# Editing a nanobody against UPF0201 protein HYG87_01205

The target was UPF0201 protein HYG87_01205 from Methanobacterium.

Target sequence: MQCSLKVYTRVNPTEDPEKVKKAITNIFKPGEMEIGSSNITLHAGIDSLLKLKEDLEQRKIRSCARSVMKVQGNKISFMLSKQAALVDVVNLLESDSPLGELEVEITTSDVEGLLNWLAPDIEDDY

Starting nanobody, numbered sequentially along the chain: QVQLQESGGGTVQPGGSLKLSCSAAPERNASIYSMGWFRQAPGQEREFVAGIPWSDGDAYYADSVKGRFTISRDNAMNAVYLQMNSVKAEDTAVYYCAAILTIRTRGEERRKFYWGQGTQVTVSS

In silico complex, binder last:
């Protein structure tokens, strides 16, 4: 299964850029990082999602993750709390934060297949 | 792997205070990366409450508890504490200690998430 992963976040003036990088790498295996003057973007493939997949299972939040993840065409998008990511915790958010969270976008030709791989809802029979 | 031992749960009146404690006993090939607290109210998903990394001790909080709860750690005791102040009815939940360990095996590192058994906090009325 193939996909293109993009993770974007703002680096606010009061934040330590190394900690912001750590928030991303705690959740996603490192890929190609673009370091801007006030933001960081990770570009990666499906291998960078393996950690997130395991974290969703261990926290037993795969059903919640599916309800929060937005699908538009060939893209899946959601947000993760940057503060929780700093302690290696996946915390999915339903809406924007003015503080700039981790903005995750996954582009794939098989959205349903990727969702079922990343966050299978095996116990949801309804 | 690790055994997590929680204590301090109970009943508290609105506006009151309660302190939760959790200690970890990691195996020799493991070290604590971070510890923290989650909670789960009836019919709800578990939600993050607060976390503290072992590297620098800078605490992180969910928006719903900022200013009311304080997380702290004791590196020597491998322990984390949650001081709950100004509690509200919506704080009623089972509170779970959580630990993330770095486990080292044959030159490889893996991080693994562990749950405690949970302790009930009830805010009366």
């Amino acid at each position: 299964m193939q996909c293109s992963l993009k993770v974007y976040t703002r680096v606010n003036p009061t934040e330590d850029p190394e900690k912001v990088k750590k928030a991303i790498t705690n959740i996603f295996k490192p890929g190609e990082m673009e370091i801007g003057s006030s933001n960081i973007t990770l570009h990666a493939g499906i291998d960078s999602l393996l950690k997130l997949k395991e974290d969703l299972e261990q926290r037993k939040i795969r059903s919640c993750a599916r309800s929060v993840m937005k699908v538009q065409g060939n893209k899946i998008s959601f947000m993760l709390s940057k503060q929780a990511a700093l302690v290696d915790v996946v915390n999915l958010l339903e809406s924007d934060s003015p503080l700039g969270e981790l903005e995750v976008e996954i582009t794939t030709s098989d959205v349903e297949g990727l969702l079922n791989w990343l966050a299978p809802d095996i116990e949801d029979d309804y | 792997q690790v055994q997590l031992q929680e204590s301090g749960g109970g009943t508290v009146q609105p506006g009151g205070s309660l302190k939760l404690s959790c200690s970890a006993a990691p195996e020799r090939n493991a070290s604590i990366y971070s510890m923290g607290w989650f909670r789960q109210a009836p019919g709800q998903e578990r939600e993050f409450v607060a976390g503290i990394p072992w590297s620098d001790g800078d605490a992180y909080y969910a928006d719903s508890v900022k200013g009311r709860f304080t997380i702290s750690r004791d590196n020597a005791m491998n322990a984390v504490y949650l001081q709950m102040n100004s509690v509200k009815a919506e704080d009623t939940a089972v509170y779970y200690c959580a630990a993330i360990l770095t486990i080292r095996t044959r030159g490889e590192e893996r991080r693994k998430f562990y749950w405690g058994q949970g302790t009930q906090v009830t805010v009366s009325s």

All structures and binding outcomes here were predicted from modelled interfaces, and none was measured.

## CDR2 and the Lys19 side of the site

The first design carried Gly51Ile in CDR2, where the glycine had only grazed target Val87. The prediction was that, with this edit, the binder would bind less well than the starting baseline. No reliable pose emerged, so the new contacts were unknown, but a branched side chain may not have fitted where glycine had sat. The edit was dropped.

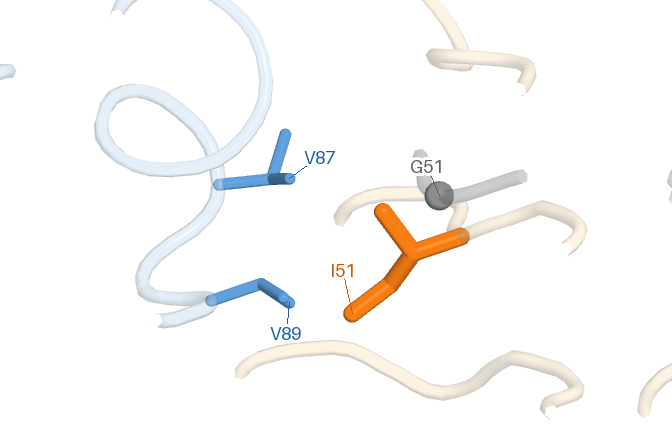
Gly51Ile near target Val87 and Val89, with the old residue in gray, the new one in orange and target residues in blue. Throughout, dashed lines are the polar contacts of just the one model drawn; the text counts only contacts that most of the models share.

Asp58Trp, also in CDR2, replaced an aspartate that formed a salt bridge with target Lys19. The predicted change in binding was a large decrease, and the edit was discarded. The complex could not be modelled with confidence. Loss of the charge pair, the bulk of the indole ring, or both could have been responsible.

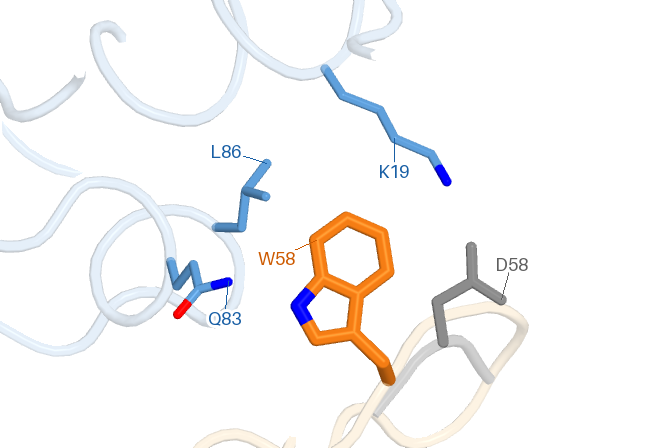
Asp58Trp with target Lys19, Gln83 and Leu86.

The next design combined Ala30Ser in CDR1 with Pro53Leu in CDR2. Ala30 had no consistent contact with the target, while Pro53 rested against target Val87. With both edits introduced, predicted affinity rose, and this design became the baseline. Ser30 also stayed clear of the target, and Leu53 lightly brushed Lys19, Leu86 and Val87. Leucine's longer reach over this largely nonpolar patch was a plausible cause, although neither edit was tested alone.

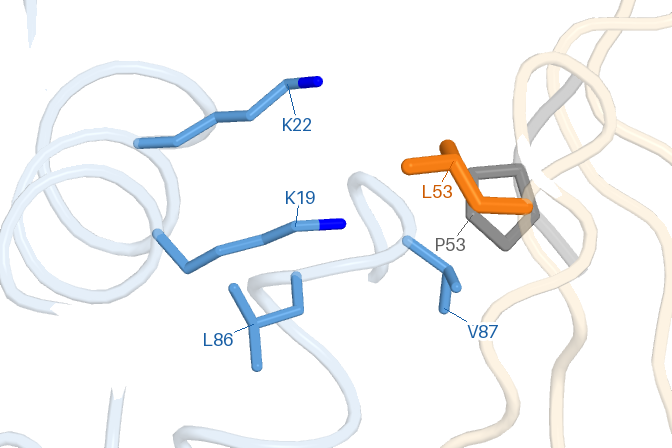
Pro53Leu with target Lys19, Lys22, Leu86 and Val87.

## The loops around Asp88 and Lys19

Arg111Glu reversed a charge in CDR3, where the arginine made a hydrogen bond to target Asn26 and a salt bridge to Asp88. Relative to the baseline, the computed outcome was a large loss, so Arg111 stayed. The variant had no dependable pose. A carboxylate placed beside Asp88 would probably have turned attraction into repulsion.

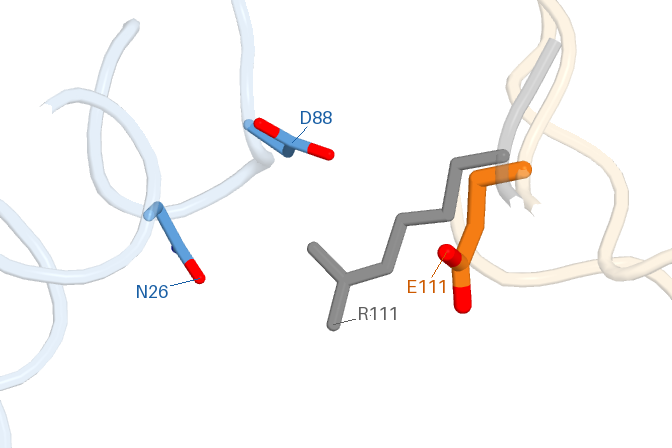
Arg111Glu, laid onto the earlier design's pose, with target Asn26 and Asp88.

Asp56Trp removed another CDR2 salt bridge to target Lys19. Set against the baseline, the variant was about equal in predicted binding and was not adopted. Trp56 found no lasting contact. Elsewhere, binder Leu53 packed against target Val87 while Ser34 ceased to, and binder Asp63 gained packing and a hydrogen bond with target Ser97. The same substitution had been far more costly at position 58, which suggested that two aspartates sharing one lysine need not matter equally.

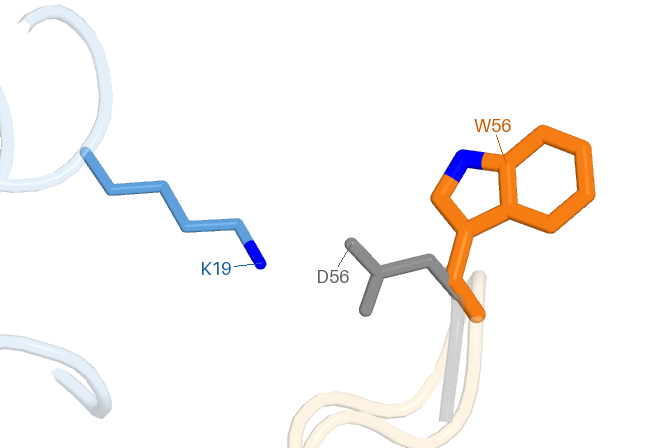
Asp56Trp with target Lys19.

Ile100Val removed a single carbon from a CDR3 residue that lay against target Asp88. The model rated this a likely better binder than the baseline, and it was carried forward. Val100 made only glancing contact with Val87, Asp88 and Val89. These contacts did not explain the gain, though a smaller side chain may have let the surrounding surfaces settle together.

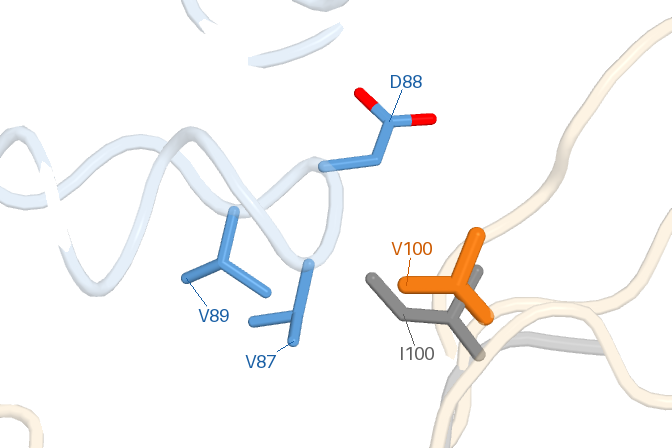
Ile100Val with target Val87, Asp88 and Val89.

Tyr33Gln in CDR1 was then paired with Val100His in CDR3. The tyrosine packed against target Asp88, and the valine lightly touched the stretch from Val87 to Val89. If both edits were made, the model indicated, the binder would bind much worse, and neither was kept. No trustworthy pose was obtained. The design had lost an aromatic ring at one position and gained polar bulk at the other, and this comparison could not separate the effects.

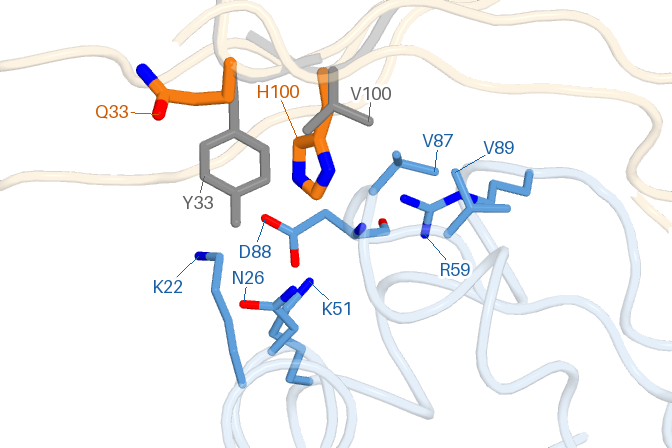
Val100His and Tyr33Gln with surrounding target residues, including Asn26, Val87, Asp88 and Val89.

## The surface from Gln83 to Val87

Tyr60Val in CDR2 came together with Lys112Leu in CDR3. Tyr60 formed a hydrogen bond to target Lys19 and lay across Gln83, Leu86 and Val87, whereas Lys112 only skimmed target Gln58. The predicted change in binding was an increase, making this design the new baseline.

Val60 still packed against Gln83 and Val87, and Leu112 remained at the fringe of Gln58. Binder Leu53 now packed against Leu86, Tyr33 gained a hydrogen bond to the Leu86 backbone, and framework Lys66 gained one to Gln83. Binder Phe48 lost its contact with target Asn91, and Tyr61 lost a backbone hydrogen bond to Gln83. Binder Asp63 also no longer sat close to the like-charged target Glu101. Trimming position 60 may have allowed this rearrangement, but the gain belonged to the pair of edits.

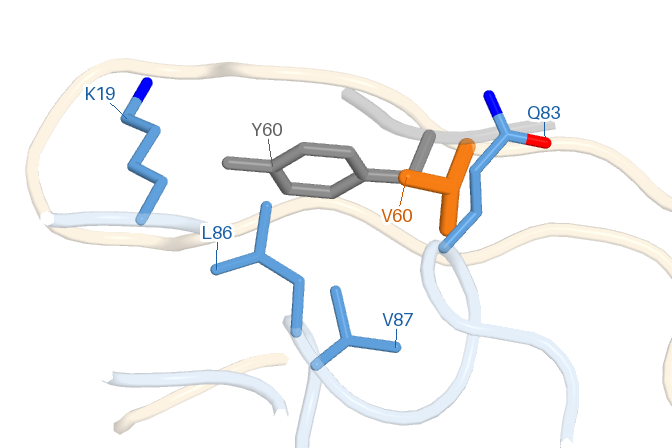
Tyr60Val with target Lys19, Gln83, Leu86 and Val87.

The following design joined Ser34Arg in CDR1 to Val60Thr in CDR2. Ser34 packed against target Val87 and made a hydrogen bond to its backbone, while Val60 lay against Gln83 and Val87. With these edits in place, modelled affinity fell sharply, and both were rejected. The binder could not be placed reliably. Arginine may have been too long for the serine's space, and threonine would have brought a hydroxyl to a packing surface; either could have contributed.

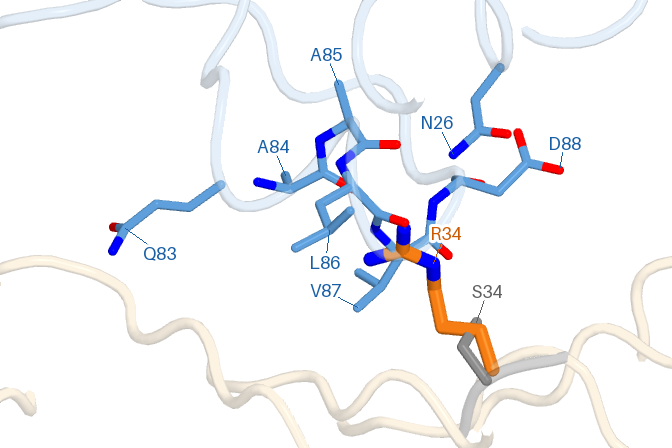
Ser34Arg, laid onto the earlier design's pose, with target Asn26 and the stretch from Gln83 to Asp88.

Ser34Asn changed only the serine that bonded to the backbone of target Val87. Against the baseline, the predicted outcome was a heavy loss, so serine was retained. Again the pose was uncertain. Asparagine can also donate hydrogen bonds, so the result suggested that size and geometry mattered here as well as polarity.

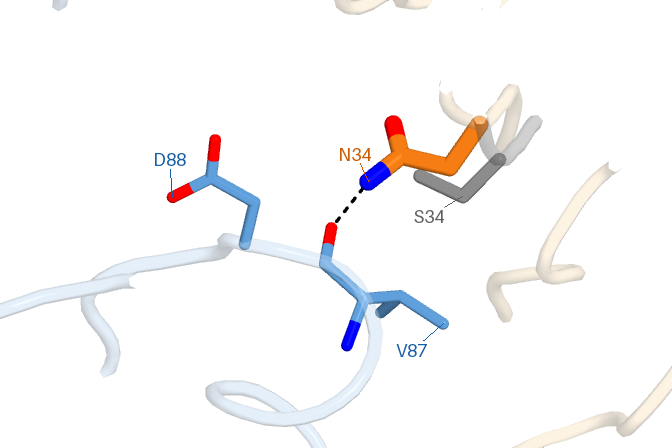
Ser34Asn with target Val87 and Asp88.

## CDR1 and CDR3 near Asn26

Tyr33Gln was next made on its own. In this baseline, the tyrosine packed against target Lys22, Val87 and Asp88, and formed hydrogen bonds to Asn26 and the Leu86 backbone. Compared with the baseline, the variant was far inferior in predicted binding and was set aside. Gln33 made only faint contact with Lys22 and Asp88. Binder Ser34 gained a hydrogen bond to Asp88, but Phe48 lost its packing against Ala84 and Lys66 its bond to Gln83. A flexible amide apparently could not stand in for the tyrosine, and this edit might also have accounted for the earlier loss alongside Val100His.

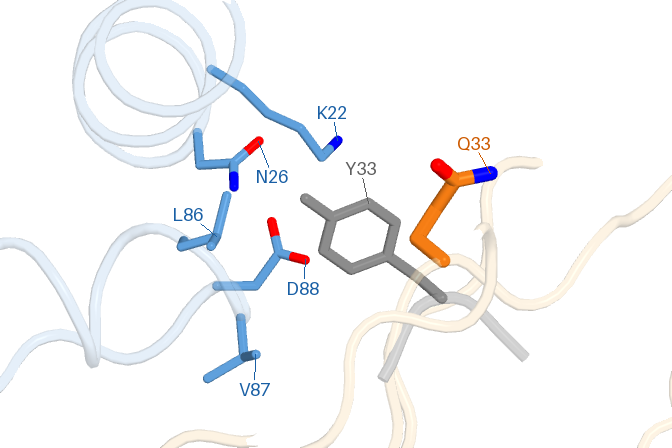
Tyr33Gln with target Lys22, Asn26, Leu86, Val87 and Asp88.

Tyr33Pro with Leu53Gln replaced that same tyrosine and the CDR2 leucine that rested on target Leu86. The model marked this as likely a far poorer binder than the baseline, and it went no further. There was no credible pose to inspect. Proline lacks tyrosine's broad face and constrains the backbone, while glutamine makes a nonpolar contact polar, so both edits were possible causes.

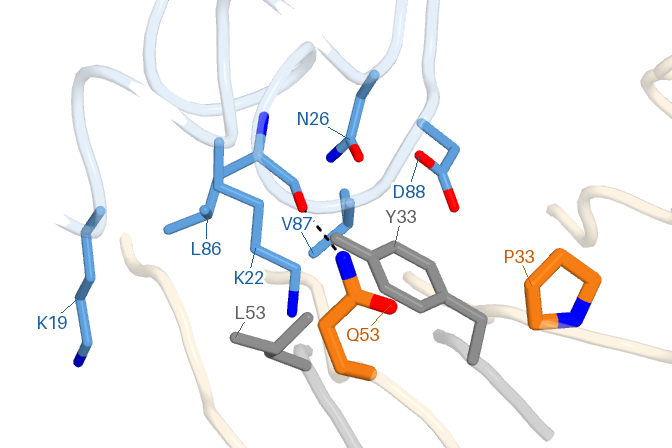
Tyr33Pro and Leu53Gln with target Lys19, Lys22, Asn26, Leu86, Val87 and Asp88.

Tyr33Lys was combined with Val100Ile, altering two residues that packed against target Asp88. If these edits were made, the binder was predicted to bind much more weakly, so the baseline stood. No pose was well supported. Isoleucine had been accommodated in earlier designs, if less favorably than valine, which made lysine the stronger suspect without isolating it. Any attraction to Asp88 was evidently insufficient, and target Lys22 could have repelled the new charge.

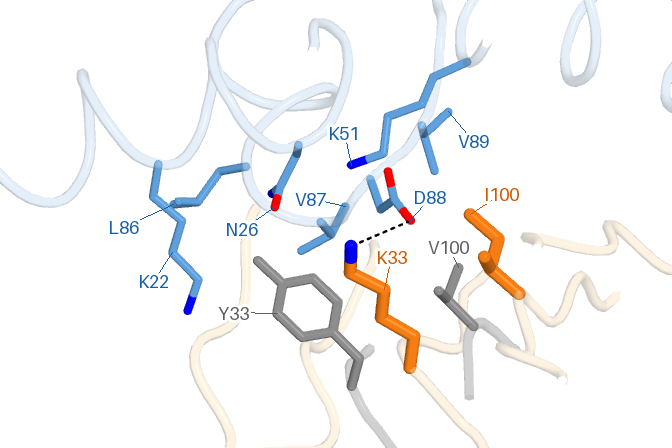
Tyr33Lys and Val100Ile with nearby target residues, including Lys22, Asn26, Val87 and Asp88.

Tyr33Phe removed only the hydroxyl from the side chain that bonded to target Asn26 and the Leu86 backbone. The predicted change in binding was negligible, and the baseline kept its tyrosine. Phe33 lost the hydrogen bonds and the Lys22 contact but still packed against Val87 and Asp88, while binder Phe48 regained contact with Asn91. Taken with the glutamine result, this implied that the aromatic ring supplied most of the position's value.

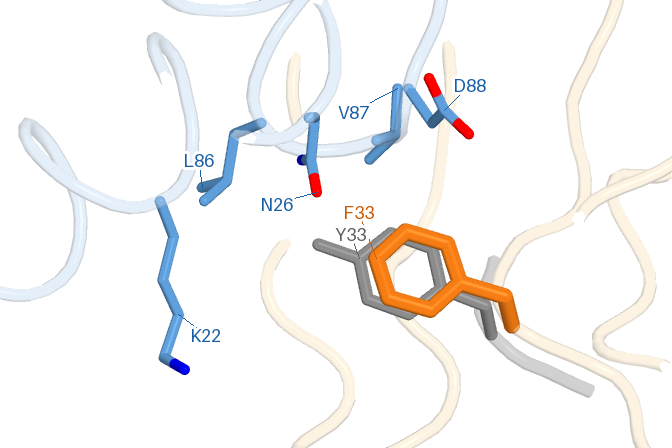
Tyr33Phe with target Lys22, Asn26, Leu86, Val87 and Asp88.

Arg111Lys and Leu112Lys changed adjacent CDR3 residues. Arg111 engaged target Asn26 and Asp88, and Leu112 just reached Gln58. With both introduced, computed affinity held about steady, and the edits were not carried forward. Lys111 kept the hydrogen bond to Asn26 but not the salt bridge, and Lys112 had no persistent contact. Binder Phe48 lost its packing against Val87, and Lys66 its bond to Gln83. The salt bridge itself therefore seemed dispensable, and the earlier glutamate had more probably suffered from its negative charge.

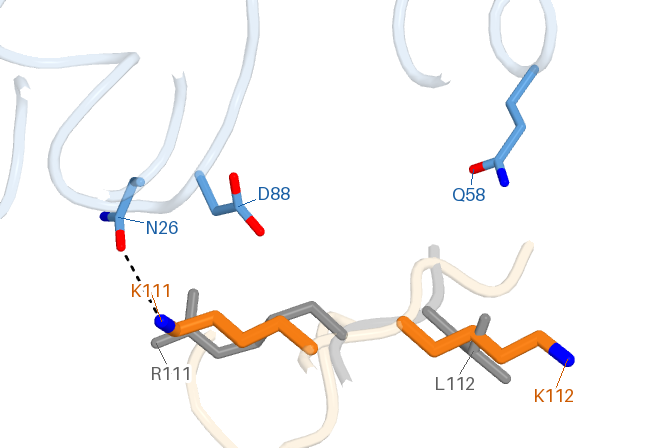
Arg111Lys and Leu112Lys with target Asn26, Gln58 and Asp88.

## What the target favored

The best design carried Ala30Ser, Pro53Leu, Tyr60Val, Ile100Val and Lys112Leu. It was predicted to bind far better than the starting nanobody, with moderate confidence in the modelled interface.

Final sequence: QVQLQESGGGTVQPGGSLKLSCSAAPERNSSIYSMGWFRQAPGQEREFVAGILWSDGDAVYADSVKGRFTISRDNAMNAVYLQMNSVKAEDTAVYYCAAVLTIRTRGEERRLFYWGQGTQVTVSS

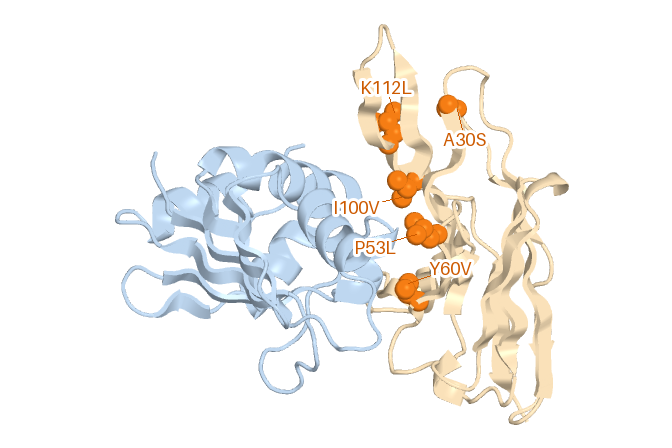
The final complex, with the target in pale blue, the binder in pale orange and side chains that differ from the start as orange spheres.

The predictions favored a close fit around target Leu86, Val87 and Asp88. On the binder, this meant an aromatic ring at position 33, a small serine at 34, glycine rather than isoleucine at 51, and valine rather than isoleucine at 100. Leu53 and Val60 provided nonpolar packing, though each arrived with a second edit. Framework Phe38 and Phe48 covered target Arg59, Ala84, Val87 and Val89 but were never varied.

Among charged positions, the predictions favored keeping Asp58 opposite target Lys19 and a basic residue at 111 near Asn26 and Asp88, while Asp56 appeared replaceable. They disfavored losing the aromatic ring at 33, adding bulk at 34, 51 or 58, and placing a negative charge at 111.